Designing a nanobody against a bacterial DUF2283 protein

How does a binder cover greasy side chains without stranding the charges beside them? This site on a bacterial DUF2283 domain-containing protein poses that problem: its strands mix isoleucines and leucines with glutamates, which need polar partners once water is displaced. Every structure and outcome here is a computer prediction, with binding judged from the modelled interface rather than measured.

Target: MMKVRYNREADIATLELNSKKIDHAQEAQNIIIHFSKDDEPVLLEILNASEFLTGITKATIRSTKEKAVKL

Starting nanobody: QVQLVETGGGLVQAGGSLRLSCAASGNISSINIMGWFRQAPGKQRELVAAISSDGRTAYADSVKGRFTISRDNTKGSVYLQMNSLKPEDTAVYYCAAGKYGTFSGPYDYWGRGTQVTVSS

Structure prediction before any mutation:
Amino acid sequence: MMKVRYNREADIATLELNSKKIDHAQEAQNIIIHFSKDDEPVLLEILNASEFLTGITKATIRSTKEKAVKL
Amino acid sequence: QVQLVETGGGLVQAGGSLRLSCAASGNISSINIMGWFRQAPGKQRELVAAISSDGRTAYADSVKGRFTISRDNTKGSVYLQMNSLKPEDTAVYYCAAGKYGTFSGPYDYWGRGTQVTVSS
């Protein structure tokens, strides 16, 4: 089962995709993808999540057309 | 297990710089993530910066561009270079460490903290 968590002290949102052991990670902007030894995604971390999620919320609420939102 | 000791705190004028150091002792081979948290009076403790054993870093938005975290994995030491300090940076700064490479933690080990005071 997929789980979403928020760490208020760190301002990091976490999406647990499965329960496998984490082996390595790759980073893209403010997003970290953690992988198992077999290169399966295990967990995502969204850094500075409050700003990121605010941007997604704005896009969801305001637009009748797809528009990019600056983060 | 693991003990963390912070040094380098003190009083500094706004615009100044400080460098914090954290020395880890004990079973330091079990540590992956290391970082700095801070807590000002009446506020929640917050992550300032963290660094994984493979060198990936995370910073709070409020300190990006001003603070730099670095690490010596062989010594088990972590450092925080704090430049362009503001009165809002006044807090007790805690070194923390965890076994996993996730910036969200958990952080299982904590130092006693070192006071940083930035005067206007």

Numbering runs sequentially along each chain, not by an antibody convention. Each mutant edits the working design, the best nanobody so far, and is compared with it.

Q: Binder Tyr59 grazes target Asn48, while Ser104 in CDR3 hydrogen-bonds to target Asn7 and Glu45 and rests on Ile12. What does p.Tyr59Lys/p.Ser104Asp do?

A: It brings a large predicted loss, with no reliable binding arrangement. Aspartate may repel target Glu45, though neither edit is isolated.

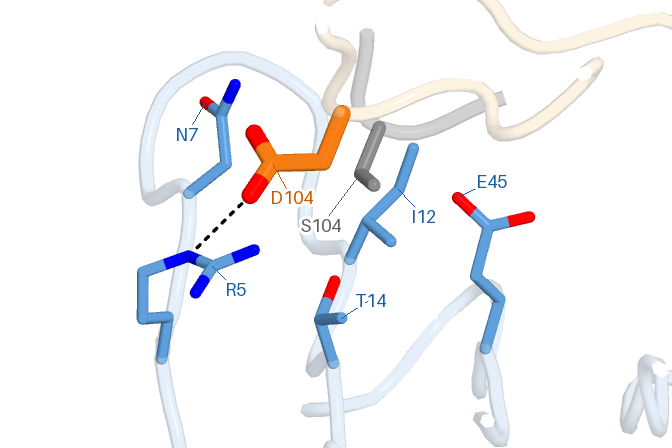
The edit p.Ser104Asp, old side chain gray and new orange, with target Asn7, Ile12 and Glu45 in blue. Throughout, dashed lines are the polar contacts of just the one model drawn; some don't hold up in repeat predictions, and the text doesn't count them.

Q: In CDR2, Ala58 rests against target Leu47, while its neighbours skim target Glu27 and Asn48. How does p.Thr57Tyr/p.Ala58Trp/p.Tyr59Arg fare?

A: It underperforms badly in silico and cannot be placed with confidence. Three bulky residues in a row may be hard to accommodate.

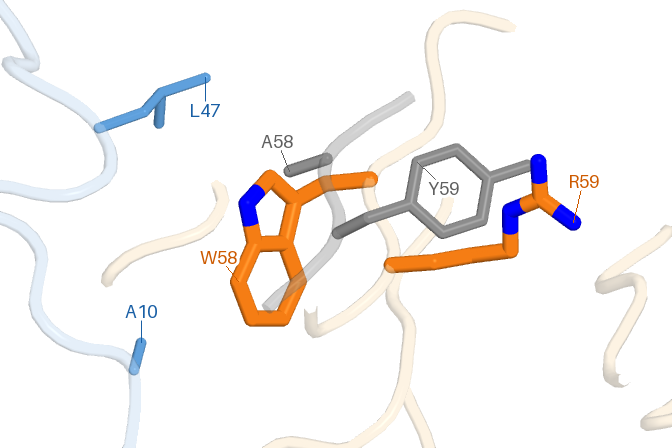
The edits p.Ala58Trp/p.Tyr59Arg with target Ala10 and Leu47.

Q: Tyr100 in CDR3 has no lasting contact, unlike the hydrogen-bonded Ser104. What about p.Tyr100Arg/p.Ser104Asp?

A: The pair is predicted to be highly damaging, and no clear pose emerges. Suspicion again falls on aspartate near target Glu45.

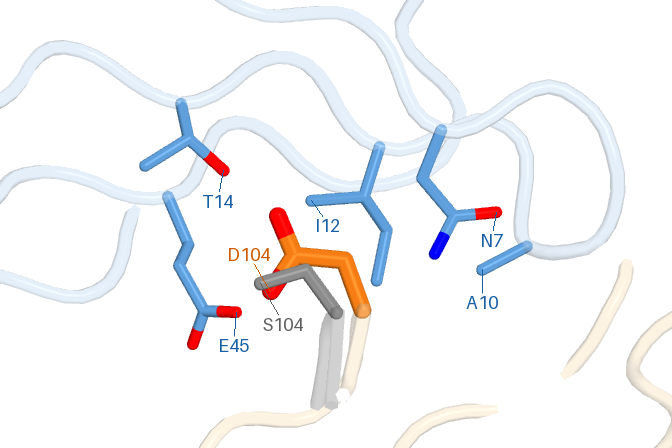
The edit p.Ser104Asp overlaid on the earlier pose, with target Asn7 and Glu45.

Q: Asn32 in CDR1 makes no consistent contact. Does p.Asn32Lys matter?

A: Yes, the predicted loss is large and the placement uncertain. The contacts do not explain why.

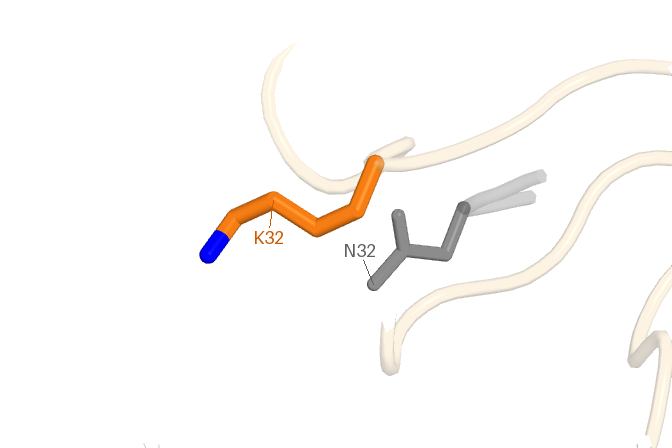
The edit p.Asn32Lys, with no target residue close enough to draw.

Q: Asp54 in CDR2 also lacks a regular partner. What follows from p.Asp54Ser?

A: It is predicted to be strongly deleterious, leaving no dependable pose and again no evident cause.

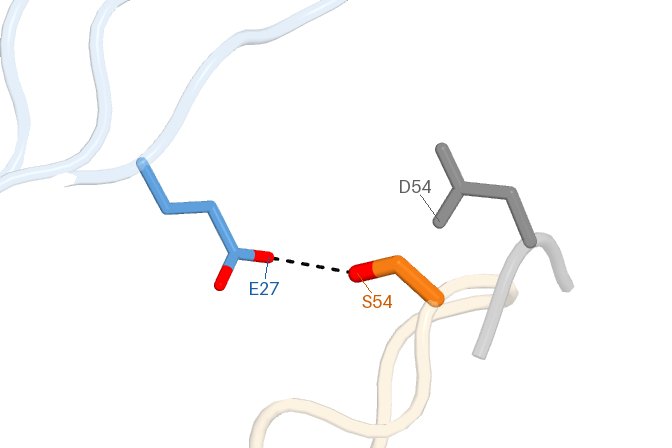
The edit p.Asp54Ser with target Glu27.

Q: Neither binder Asn32 nor Tyr100 engages the target steadily. What happens with p.Asn32Lys/p.Tyr100Arg?

A: This mutant outperforms the start in silico and becomes the working design. Arg100 forms a salt bridge with target Glu16 and lies against Ile22, despite the like charge of target Arg5 nearby. Lys32 finds no stable partner and is unfavorable alone, so arginine probably supplies the gain.

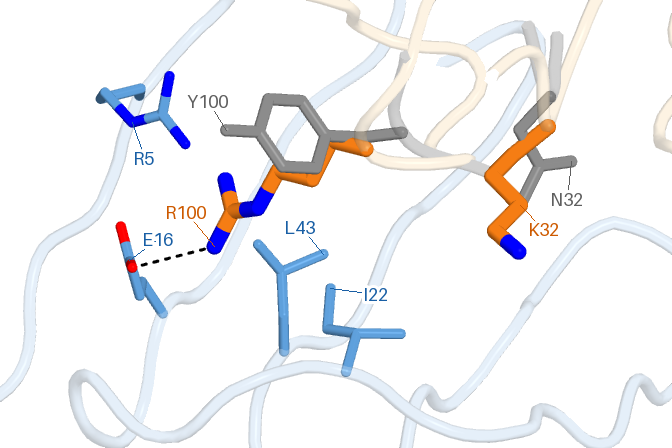
The edits p.Asn32Lys/p.Tyr100Arg with target Arg5, Glu16 and Ile22.

Q: With binder Arg100 meeting target Glu16 and Ile22, what does p.Arg100His do?

A: A large predicted loss follows, without a trustworthy pose. Histidine, shorter and mostly uncharged, probably cannot maintain the salt bridge.

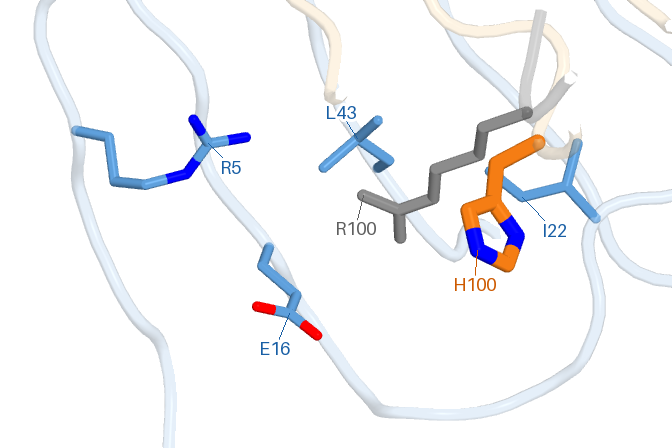
The edit p.Arg100His with target Glu16 and Ile22.

Q: Binder Phe103 covers target Ile32 and Leu47, and its backbone bonds to Glu45. Binder Ala58 and Gly101 brush target Leu47 and His34, respectively. How does p.Ala58Gly/p.Gly101Tyr/p.Phe103Pro compare?

A: It is predicted to be severely damaging, and its placement is unresolved. Proline lacks both an aromatic ring and a backbone NH, though the other edits may contribute.

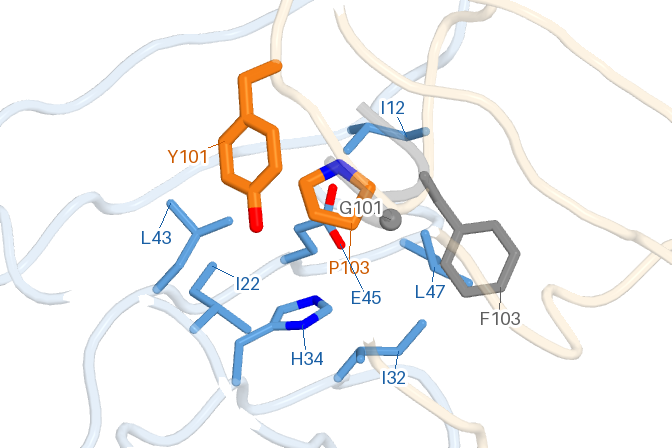
The edits p.Gly101Tyr/p.Phe103Pro with target Ile32, His34, Glu45 and Leu47.

Q: Thr102 in CDR3 sits against target His34 and Glu45. What comes of p.Thr102Asn?

A: It is predicted to be about neutral and is not kept. Asparagine adds a hydrogen bond to target Glu45 and contact with Leu43. Losses elsewhere, including binder Phe103's contact with target Leu47, may offset these.

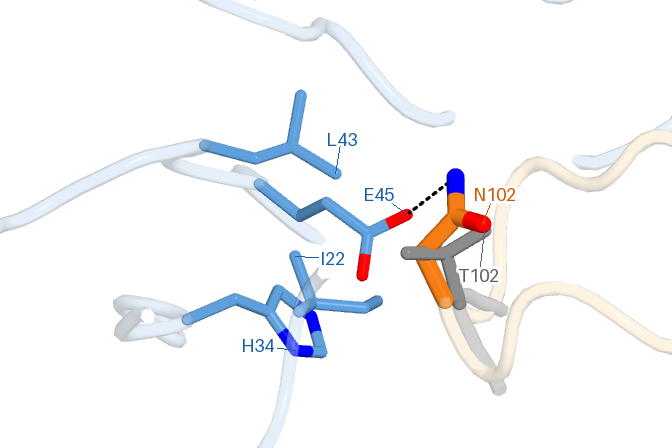
The edit p.Thr102Asn with target His34, Leu43 and Glu45.

Q: Binder Arg100 supplies a salt bridge, Phe103 nonpolar contact and Ser104 hydrogen bonds. What does p.Arg100Ile/p.Phe103Asn/p.Ser104Leu produce?

A: The result is a large predicted loss. Those positions give up target Glu16, Ile32 and Leu47, and the nanobody shifts, detaching framework Arg45 and Leu47 from target Glu9. Lost charge pairing and lost nonpolar burial may both count.

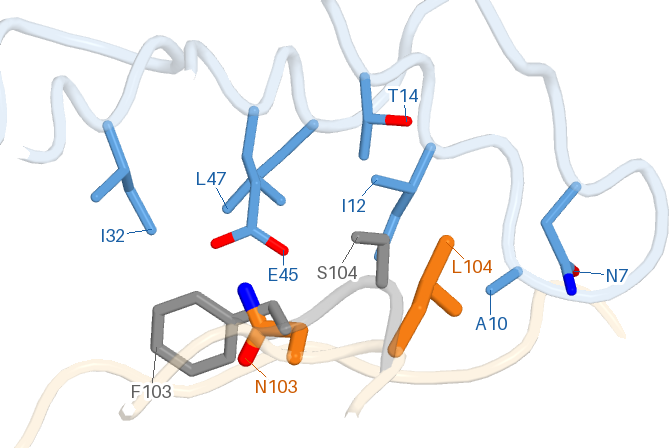
The edits p.Phe103Asn/p.Ser104Leu with target Ile12, Ile32, Glu45 and Leu47.

Q: The side chains of binder Arg100 and Ser104 pair with target Glu16 and Glu45. What about p.Arg100Asn/p.Ser104Asn?

A: It underperforms sharply in silico. Asn104 bonds to target Asn7 and Thr14, but the pose moves and the salt bridges to target Glu16 and Glu9 disappear. The new bonds apparently cannot compensate.

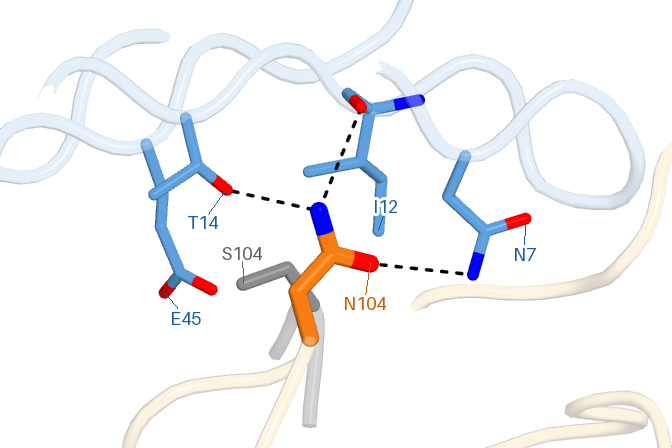
The edit p.Ser104Asn with target Asn7, Thr14 and Glu45.

Q: And p.Arg100Asn alone, replacing only the partner of target Glu16 and Ile22?

A: This too is predicted to be highly deleterious. Asparagine still reaches target Ile22, but the Glu16 bridge goes, and the shifted framework loses its bridge to target Glu9. Touching Ile22 seems insufficient without a long, positive side chain.

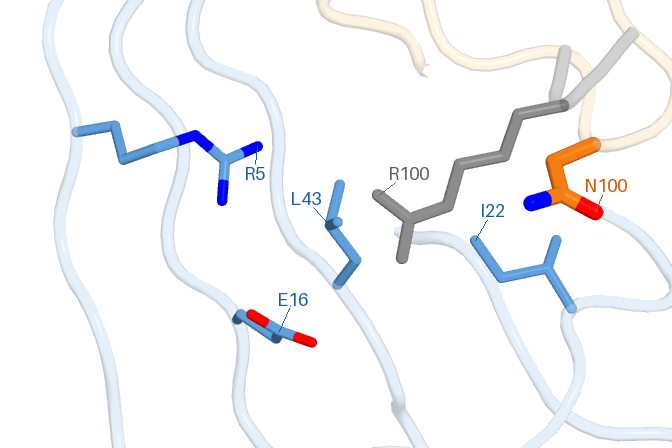
The edit p.Arg100Asn with target Glu16 and Ile22.

Q: Binder Ser104 nestles among target Asn7, Ile12 and Glu45. How does p.Ser104His do?

A: The predicted loss is large. Yet histidine keeps the backbone bonds and adds contacts with target Arg5, Thr14 and Leu43. The contacts do not explain the result, although crowding is possible.

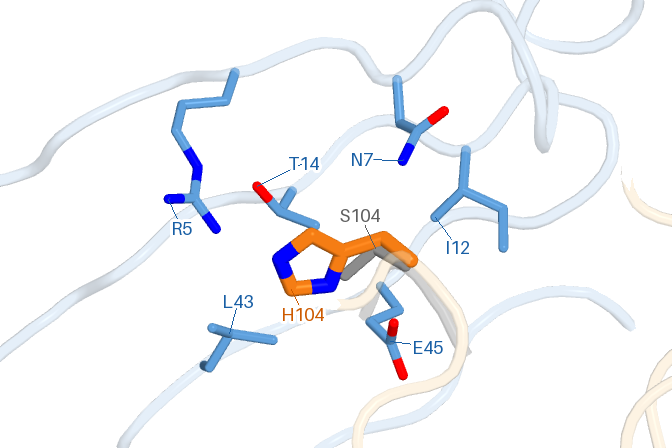
The edit p.Ser104His with target Arg5, Thr14, Leu43 and Glu45.

Q: Binder Ser52 has no steady partner, Tyr59 now bonds through its backbone to target Asn48, and Thr102 meets target His34 and Glu45. What does p.Ser52Met/p.Tyr59Lys/p.Thr102Val do?

A: It is predicted to be beneficial, and all three edits carry forward. Met52 reaches target His34, Lys59 preserves the backbone bond, and Val102 stays against target Glu45. Added nonpolar contact may help, but no single edit can take the credit.

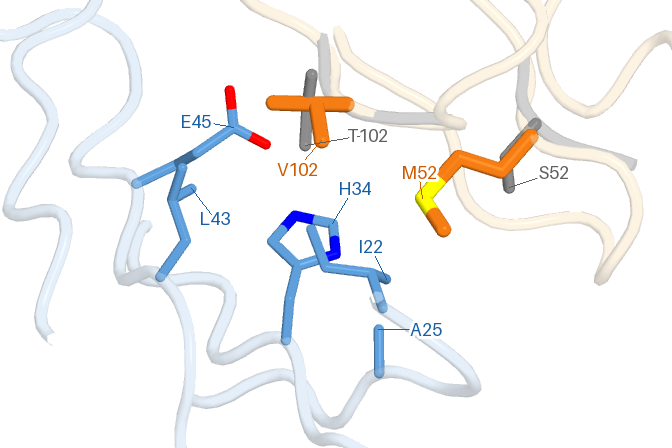
The edits p.Ser52Met/p.Thr102Val with target His34 and Glu45.

Q: Binder Ala58 only grazes target Leu47 in the working design. What follows from p.Ala58His?

A: There is a predicted gain, and the edit is kept. Histidine lies against that leucine, probably filling space alanine leaves open. The earlier tryptophan may be too large, or hampered by its accompanying edits.

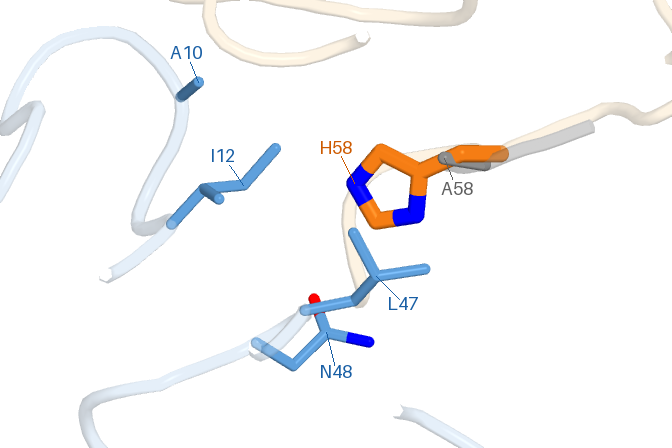
The edit p.Ala58His with target Leu47 and Asn48.

Q: Binder Arg100 holds target Glu16 and Ile22, while Val102 touches target Glu45. How does p.Arg100Tyr/p.Val102Ile compare?

A: It underperforms in silico. Ile102 adds contact with target Ile22 and Leu43, but Tyr100 has no lasting partner. The missing salt bridge probably outweighs the extra packing.

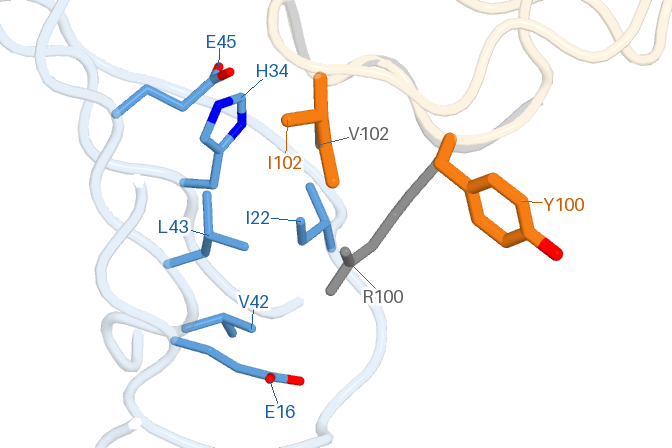
The edits p.Arg100Tyr/p.Val102Ile with target Glu16, Ile22 and Leu43.

Q: Binder Arg56 and Arg100 form salt bridges with target Glu27 and Glu16, and Ser104's hydroxyl bonds to target Glu45. What about p.Arg56Lys/p.Arg100Glu/p.Ser104Gly?

A: It is predicted to be damaging. Both bridges and the hydroxyl bond vanish, although Gly104 retains the backbone bonds. Any of these losses could contribute.

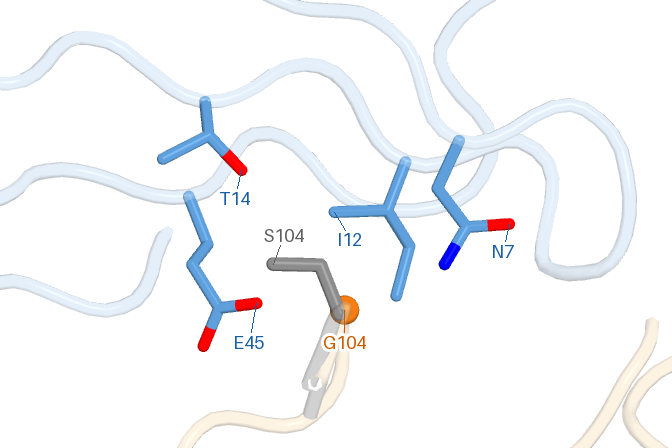
The edit p.Ser104Gly with target Asn7, Ile12 and Glu45.

The best design overall carries p.Asn32Lys/p.Ser52Met/p.Ala58His/p.Tyr59Lys/p.Tyr100Arg/p.Thr102Val. It far outperforms the start in silico, with a confidently modelled interface.

Final nanobody: QVQLVETGGGLVQAGGSLRLSCAASGNISSIKIMGWFRQAPGKQRELVAAIMSDGRTHKADSVKGRFTISRDNTKGSVYLQMNSLKPEDTAVYYCAAGKRGVFSGPYDYWGRGTQVTVSS

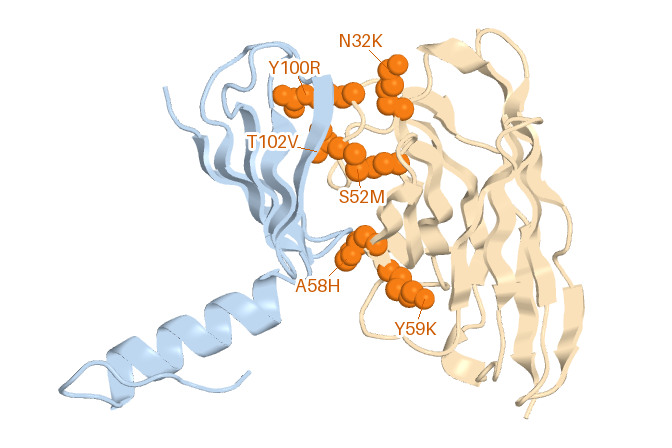
The final complex, target pale blue and binder pale orange, with side chains that differ from the start as orange spheres.

The predictions favor a binder that gives the target's glutamates partners. The clearest case is binder Arg100 with target Glu16. Binder Arg56 and Arg45 likewise meet target Glu27 and Glu9, and the small, polar Ser104 bonds to target Glu45. Around these, the favored design sets Phe103 on target Ile32 and Leu47, His58 on that same leucine, Met52 on target His34 and Val102 against target Glu45.

The predictions disfavor replacing binder Arg100 with shorter, neutral or acidic residues, enlarging Ser104, and combinations that make position 104 acidic or remove Phe103. They also favor keeping the framework's hold on target Glu9, since extra contacts elsewhere do not reliably bring a predicted gain.